Designing a helical minibinder against Streptomyces CbiX

The target was CbiX, a cobalamin biosynthesis protein from an unclassified Streptomyces, possibly represented here by a single domain. Its binding site lay mainly along beta strands, where aliphatic side chains sat among serines and histidines, and extended onto nearby loops.

Target sequence: MRLTLVAFASPDRAARPWLEPDYVADLLYGAARPEELVEHVSASCGPGHVIVGFHTRHAPTDTGVTAILTGLVERALSTRPELAAWSVPAKAL

The starting binder had 64 residues and three helices: MSEFEELGEKFAKLFKKLEKILDEIDDLEEKIRLLSFINKKLNKTPKTPREIYEVLQKIVDELQ

This is the structural model for those sequences.
């Protein structure tokens, strides 16, 4: 069991839109694929950004889990017109 | 009731504290480095949701 944190943010710094945590968690959980091993999704929403906690069945030694979950987030964001411009900041990779 | 449901409110409050810490950081790349650091610490996470919560809470408390 692992907890992985992924953040995503609005490109619009002035608007700083608020999202509802349960809406975000449901959207992300519904977008999850079986092979991504997602067991639970928690979200904390702030001004213009969201912090997501993914509980997954990955082993402590599994690699690339953050990249997998970043892909999940980006996929889910693309399904909603109001979120399509939001992105995972500095996917830094 | 699952352990995740029992801990759900506690995780939500803990994520809110983490959000406040991140909001004080203006630099986006610094935010991502902090999240990466937390994720690396959690890679050694115990296997139960309660153990995971306790590790994350300790990390958040140290950052405040």

All structures and outcomes were computed, and none was confirmed by experiment. Each step made substitutions in the parent, the best binder up to that point, and was judged against it.

Step 1 combined F11Q/N39S/K47L/I52V. Binder Phe11 had rested on target His55, Asn39 had hydrogen-bonded to the backbone of target Leu5, Ile52 had covered target Met1 and Leu3, and Lys47 had grazed Met1. The predicted verdict was destabilizing for binding. The variant could not be placed reliably. Lost nonpolar surface or a shortened hydrogen-bonding side chain may have mattered, but no single substitution could be blamed.

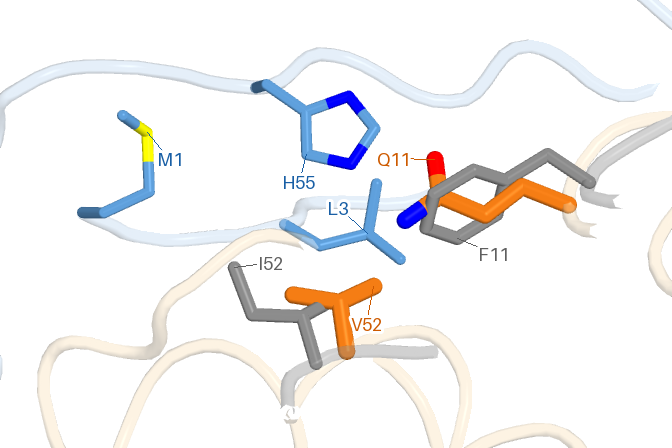
F11Q and I52V overlaid on the parent's pose near target Met1, Leu3 and His55, with old side chains gray, new ones orange and target residues blue. Here and below, any dashes link polar atoms that lie close in one sampled model; the text counts only contacts that most of the models share.

Step 2 made F15N in the first helix, where the ring had lain across target Leu5, Ser42, Ser44 and Gly53. Compared with the parent, it gave looser predicted binding. No dependable pose emerged. Glycine leaves room on a strand for a partner's ring, and a small polar amide probably filled that space poorly.

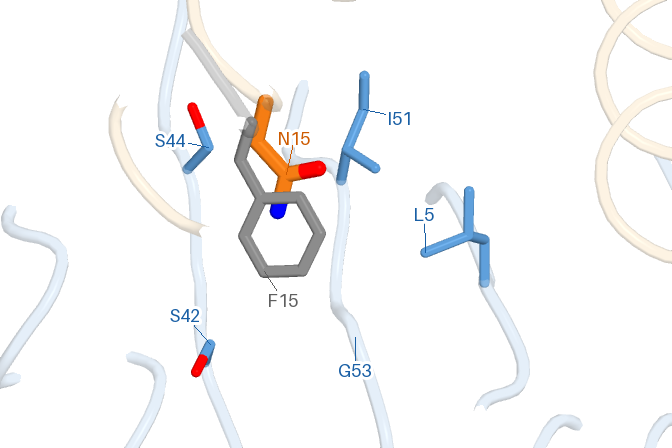
F15N beside target Leu5, Ser42, Ser44 and Gly53.

Step 3, F4L, replaced a ring near the binder's amino terminus that had touched target Met1, His40 and His55. According to the model, affinity probably did not change. The pose was uncertain, but the result suggested that the ring contributed little.

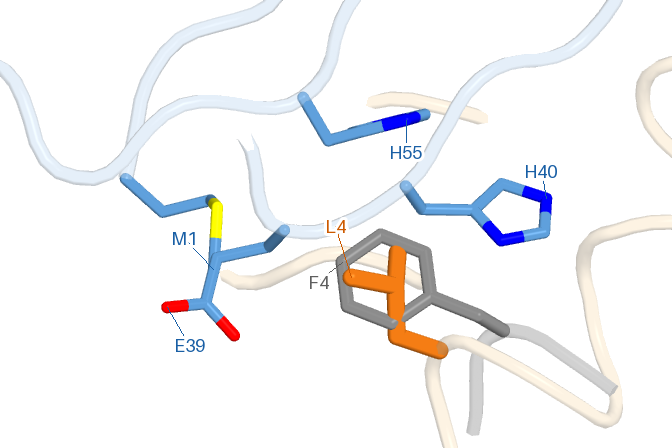
F4L near target Met1, His40 and His55.

Step 4 introduced F11I/K16Y/E19D/I32R. In the first helix, Phe11 had met target His55, Lys16 had brushed Ser44, and Glu19 had hydrogen-bonded to Ser44 and the Gly46 backbone. In the second, Ile32 had lain against target Pro89 and Ala90. The binder was predicted to hold the target less firmly. Its placement was unresolved, and placing a charge against that nonpolar loop was only one possible cause.

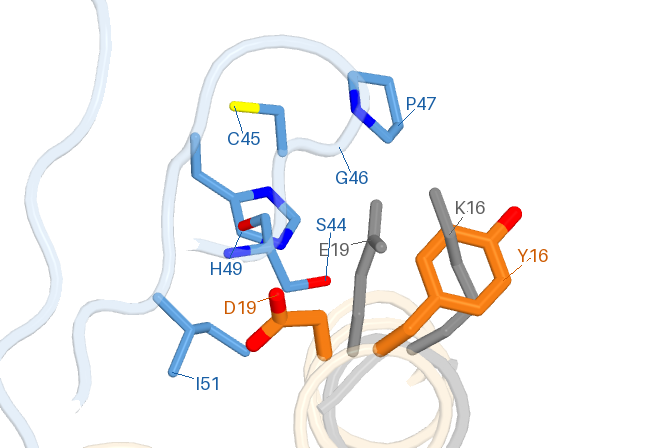
E19D and K16Y overlaid on the parent's pose near target Ser44, Gly46 and His49.

Step 5, F15V, again replaced the ring over target Leu5 and Gly53. The prediction flagged it as probably looser than the parent, with no trustworthy pose. Valine is nonpolar but short, so this result and F15N together suggested that the position needed bulk.

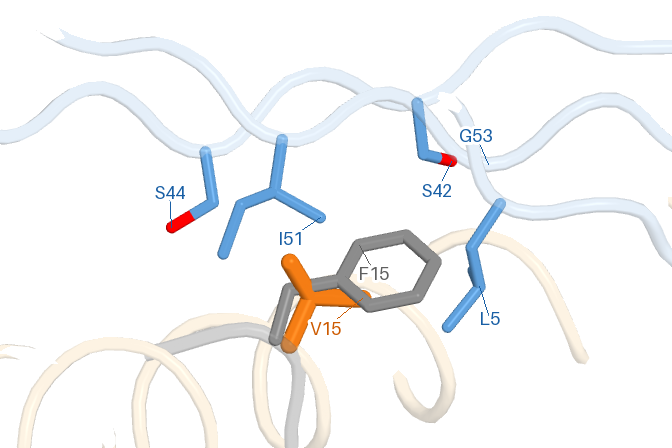
F15V beside target Leu5, Ser42, Ser44 and Gly53.

Step 6, F4R, put a charge in place of the ring touching target Met1, His40 and His55. The predicted effect on binding was neutral. The pose was again doubtful, but tolerance of both leucine and arginine implied a peripheral position.

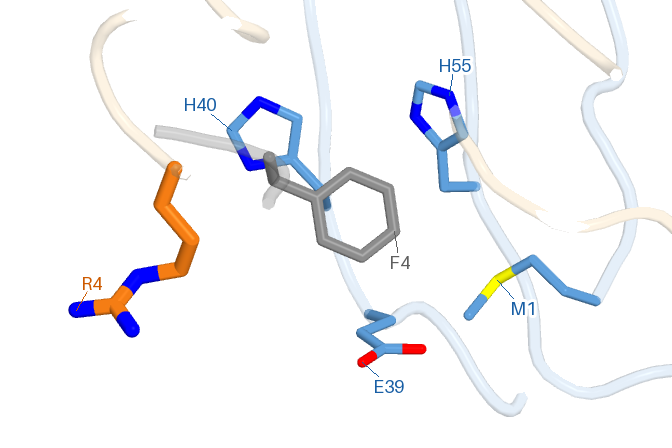
F4R overlaid on the parent's pose near target Met1, Glu39, His40 and His55.

Step 7 made K31M in the second helix, where the lysine had no consistent contact with the target. It produced tighter predicted binding than the parent and was carried forward. Met31 found no regular partner either, and binder Phe15 lost touch with target Ser44, so the contacts did not explain the gain.

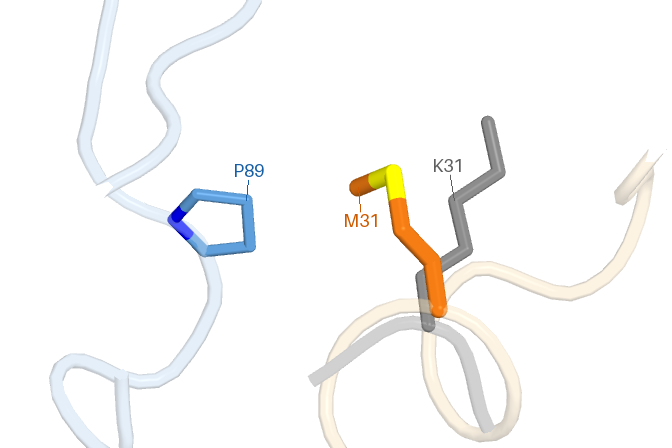
K31M with target Pro89.

Step 8 combined L22G/M31I/N43R/I52M. Binder Leu22 had leaned on target Ile51, Asn43 had hydrogen-bonded to Arg2, and Ile52 had touched Met1, Arg2 and Leu3, while Met31 lacked a partner. The model indicated that affinity probably fell, and it gave no reliable arrangement. Glycine removes a side chain and tends to weaken helices, and an arginine might repel target Arg2, but these effects were not separated.

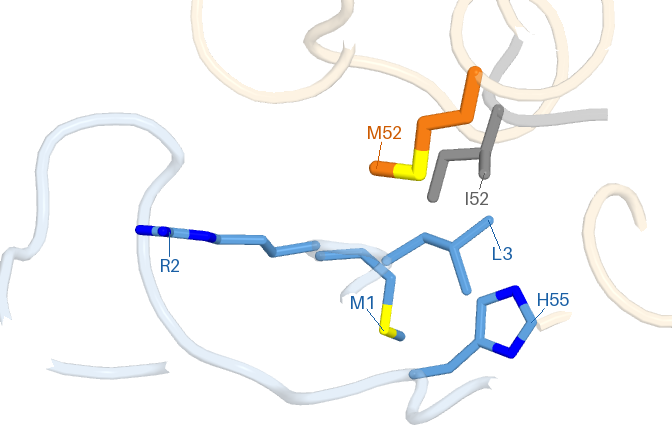
I52M near target Met1, Arg2, Leu3 and His55.

Step 9 introduced S2T/A12K/E19L/D23A. Binder Ser2 and Ala12 had no lasting contacts. Glu19 now lay along target Ser44 to Gly46 and hydrogen-bonded to His49, while Asp23 touched Pro47 and His49 and formed a salt bridge with Arg16. With these substitutions the binder was predicted to hold the target far more firmly, and it became the parent.

The pose shifted. Binder Leu19 settled on target Ser42, Ala43 and Gly53, and Ala23 fitted against Ser44 and Cys45, with a backbone hydrogen bond to His49. Binder Lys20 gained a backbone hydrogen bond with target Ser44, Phe11 moved from His55 to Met1 and Leu3, and Thr2 reached Glu39. Lys12 remained free. Replacing two carboxylates, which are costly to bury, plausibly let the helix sit closer to the strands, although credit belonged to the whole set.

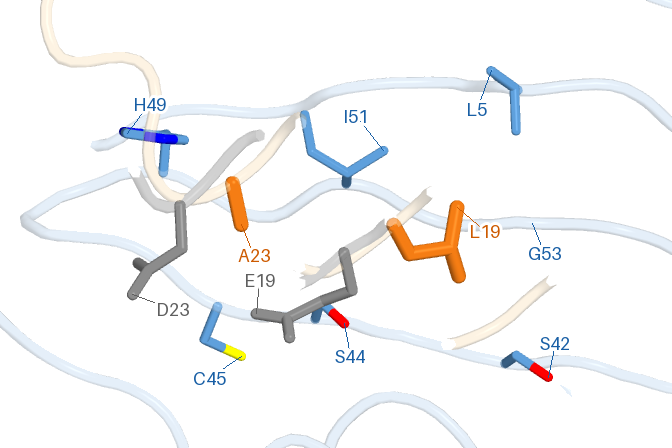
E19L and D23A, with the old binder laid onto the new pose, near target Ser42, Ser44, Cys45, His49 and Gly53.

Step 10, Y53A, removed a third-helix ring that had no persistent target contact. The variant was probably indistinguishable from the parent in predicted binding. Alanine likewise touched nothing consistently, as expected of a position outside the interface, though the bond between binder Lys20 and target Ser44 disappeared.

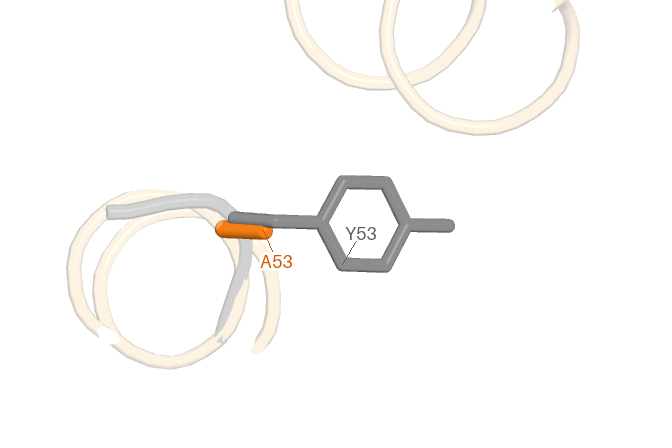
Y53A, with no target residue close enough to be drawn.

Step 11 made I52K, replacing the third-helix side chain over target Met1 and Leu3. The change was predicted to destabilize binding. Lys52 hydrogen-bonded to the Met1 backbone but gave up the nonpolar packing, and binder Phe4 and Phe11 also left Met1. The new bond apparently could not compensate for uncovering a hydrophobic patch.

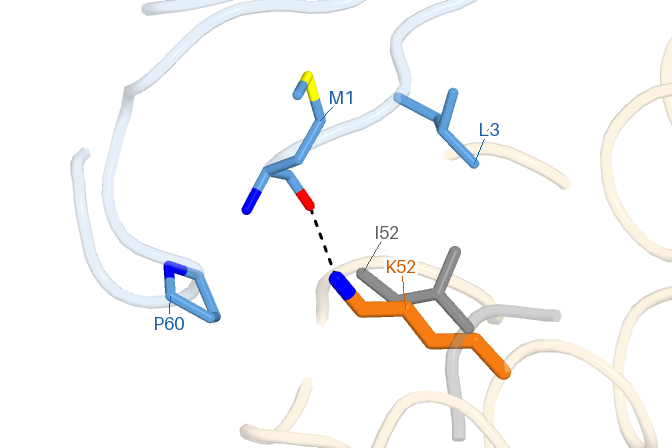
I52K near target Met1, Leu3 and Pro60.

Step 12, L22F, enlarged the first-helix residue resting on target Ile51. Predicted binding was far looser than the parent's. The ring still reached Ile51, but binder Leu19 moved from target Ser42 to Ser44, and Phe11 lost Met1 and Leu3. The extra bulk probably displaced the helix.

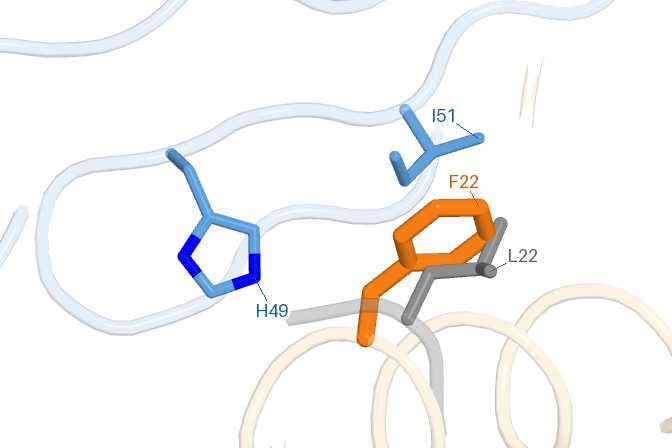
L22F, with the old binder laid onto the new pose, beside target His49 and Ile51.

Step 13 combined L19Y/L22M/A23V/I38Y. Binder Leu19 had covered target Ser42, Ala43 and Gly53, Leu22 had met Ile51, Ala23 had adjoined Ser44 and Cys45, and Ile38 had touched Leu5. Modelled affinity dropped sharply, and no credible pose was found. Several side chains grew at once in a close-fitting region, making crowding a reasonable but untested explanation.

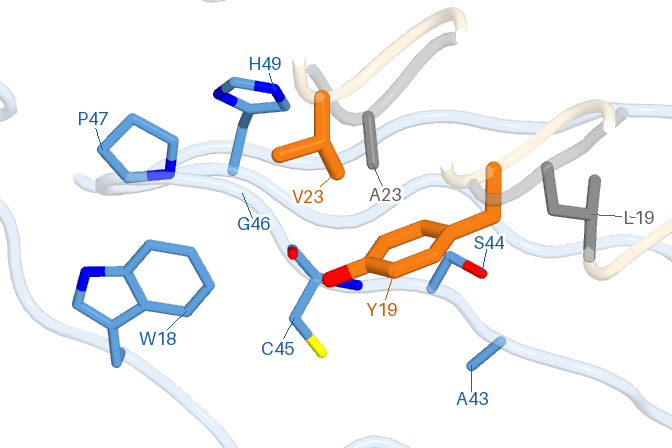
L19Y and A23V overlaid on the parent's pose near target Ala43, Ser44, Cys45 and His49.

Step 14 introduced E3P/K16E/K20A/N43L. Binder Glu3 had touched target Met1, Lys16 had skimmed Asp22, Ser42 and Ser44, and Lys20 had made its backbone bond with Ser44. Asn43 had contacted target Arg2 and Pro60 and hydrogen-bonded to the Leu3 backbone. The binder's predicted hold weakened. Pro3 touched Met1 and His55, Glu16 had no regular partner, Ala20 only grazed Ser44, and Leu43 kept just Arg2. The lost hydrogen bonds may have been responsible, as may an acid near target Asp22 or a proline in the helix.

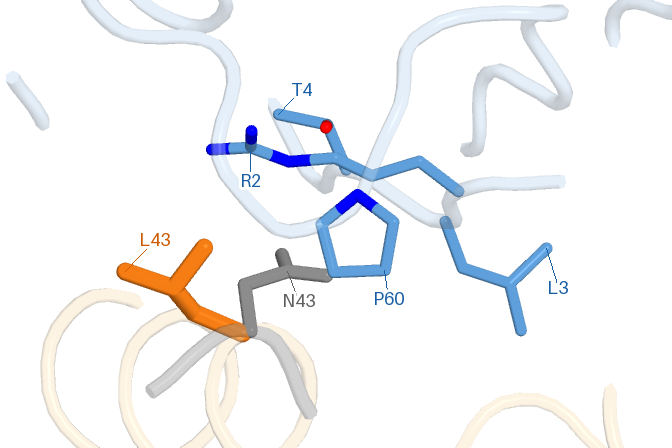
N43L near target Arg2, Leu3, Thr4 and Pro60.

Step 15, T2A, trimmed the binder residue touching target Glu39. Binding was predicted to be about the same as the parent's. That contact vanished, as did those of binder Phe4 with target Met1 and His55, again suggesting that this end of the binder mattered little.

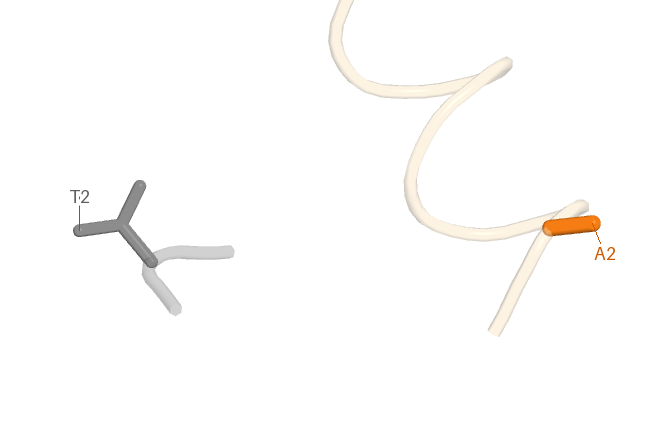
T2A, with the old binder laid onto the new pose and no target residue close enough to be drawn.

Step 16 made F11L, replacing the ring on target Met1 and Leu3. It was predicted to stabilize binding and was carried forward. Leu11 kept only Met1, and binder Phe4 lost Met1 and His55, but Lys12 now reached target His40 and His55, and Phe15 gained His55. A smaller hydrophobic side chain probably allowed its neighbors to settle onto the histidines.

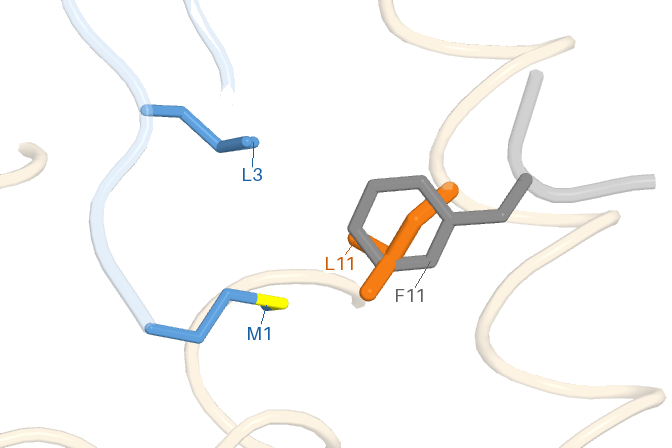
F11L beside target Met1 and Leu3.

Step 17, L56Y, altered a third-helix residue in only slight contact with target Leu3. Relative to the parent, predicted binding was far looser. Tyr56 pressed against Leu3, and hydrogen bonds appeared elsewhere, but binder Leu11 lost target Met1 and Lys12 lost both histidines. The larger ring seemed to gain its contact at the first helix's expense.

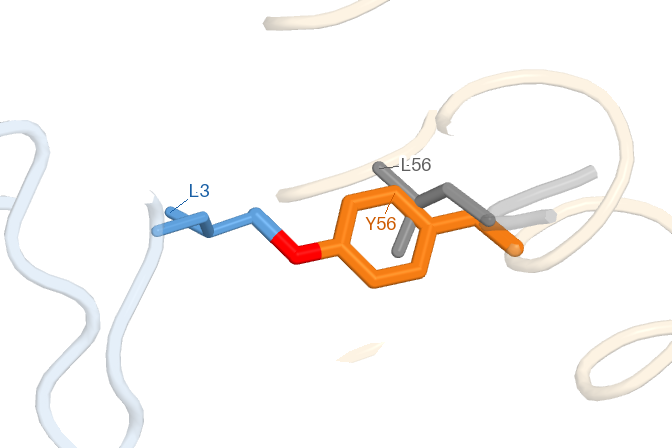
L56Y beside target Leu3.

Step 18, I52V, shortened the side chain over target Met1 and Leu3 by one carbon. According to the model, affinity probably decreased. Val52 kept both partners, but binder Lys12 lost target His55, Leu19 lost Ile51 and Leu22 lost Leu5, despite some gains in the second helix. Taken with I52K, this suggested that both the size and the nonpolar character of isoleucine helped seat the binder.

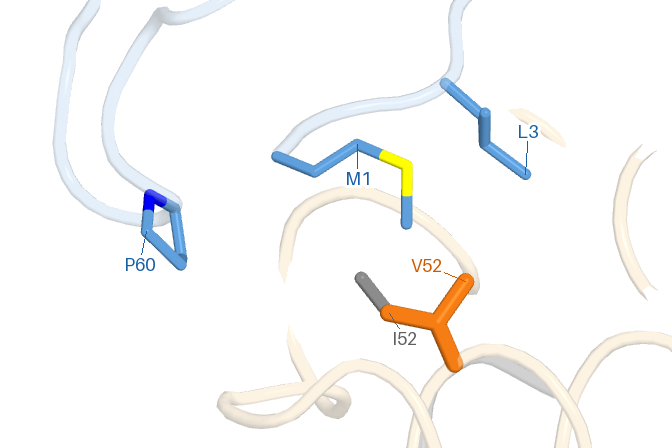
I52V near target Met1, Leu3 and Pro60.

The best design came from step 16 and carried S2T/F11L/A12K/E19L/D23A/K31M. Its predicted binding was far stronger than that of the starting binder, and its interface was modelled with confidence. Met31, initially without a partner, now lay against target Ala7, His49 and Ile51.

Final sequence: MTEFEELGEKLKKLFKKLLKILAEIDDLEEMIRLLSFINKKLNKTPKTPREIYEVLQKIVDELQ

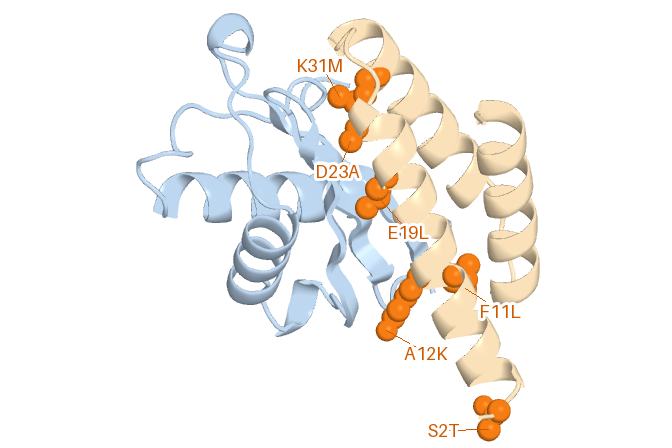
The final complex, with the target pale blue, the binder pale orange and side chains that differ from the start as orange spheres.

Overall, the predictions favored a closely fitted, largely nonpolar face against the target's strands. In the first helix, that meant a bulky ring at binder position 15 over target Leu5 and Gly53, and leucine rather than phenylalanine at positions 11 and 22. Leu19 and the small Ala23 suited the stretch from target Ser42 to Cys45, and Lys12 reached the histidines, though these three were introduced only as part of a group. Methionine was preferred to lysine at position 31, and isoleucine to lysine or valine at position 52, over target Met1 and Leu3.

In the modelled complex, binder Leu35 and Ile38 also covered target Leu5, Ile32 met the Pro89 loop, and Asn39 and Asn43 hydrogen-bonded to the backbone of target Leu5 and Leu3, although none was tested alone. Binder positions 2, 4 and 53 tolerated the changes tried. The predictions argued against shrinking Phe15, shortening or charging Ile52, and forcing aromatic rings into positions 22 and 56, where keeping or adding a local contact came with a poorer fit elsewhere.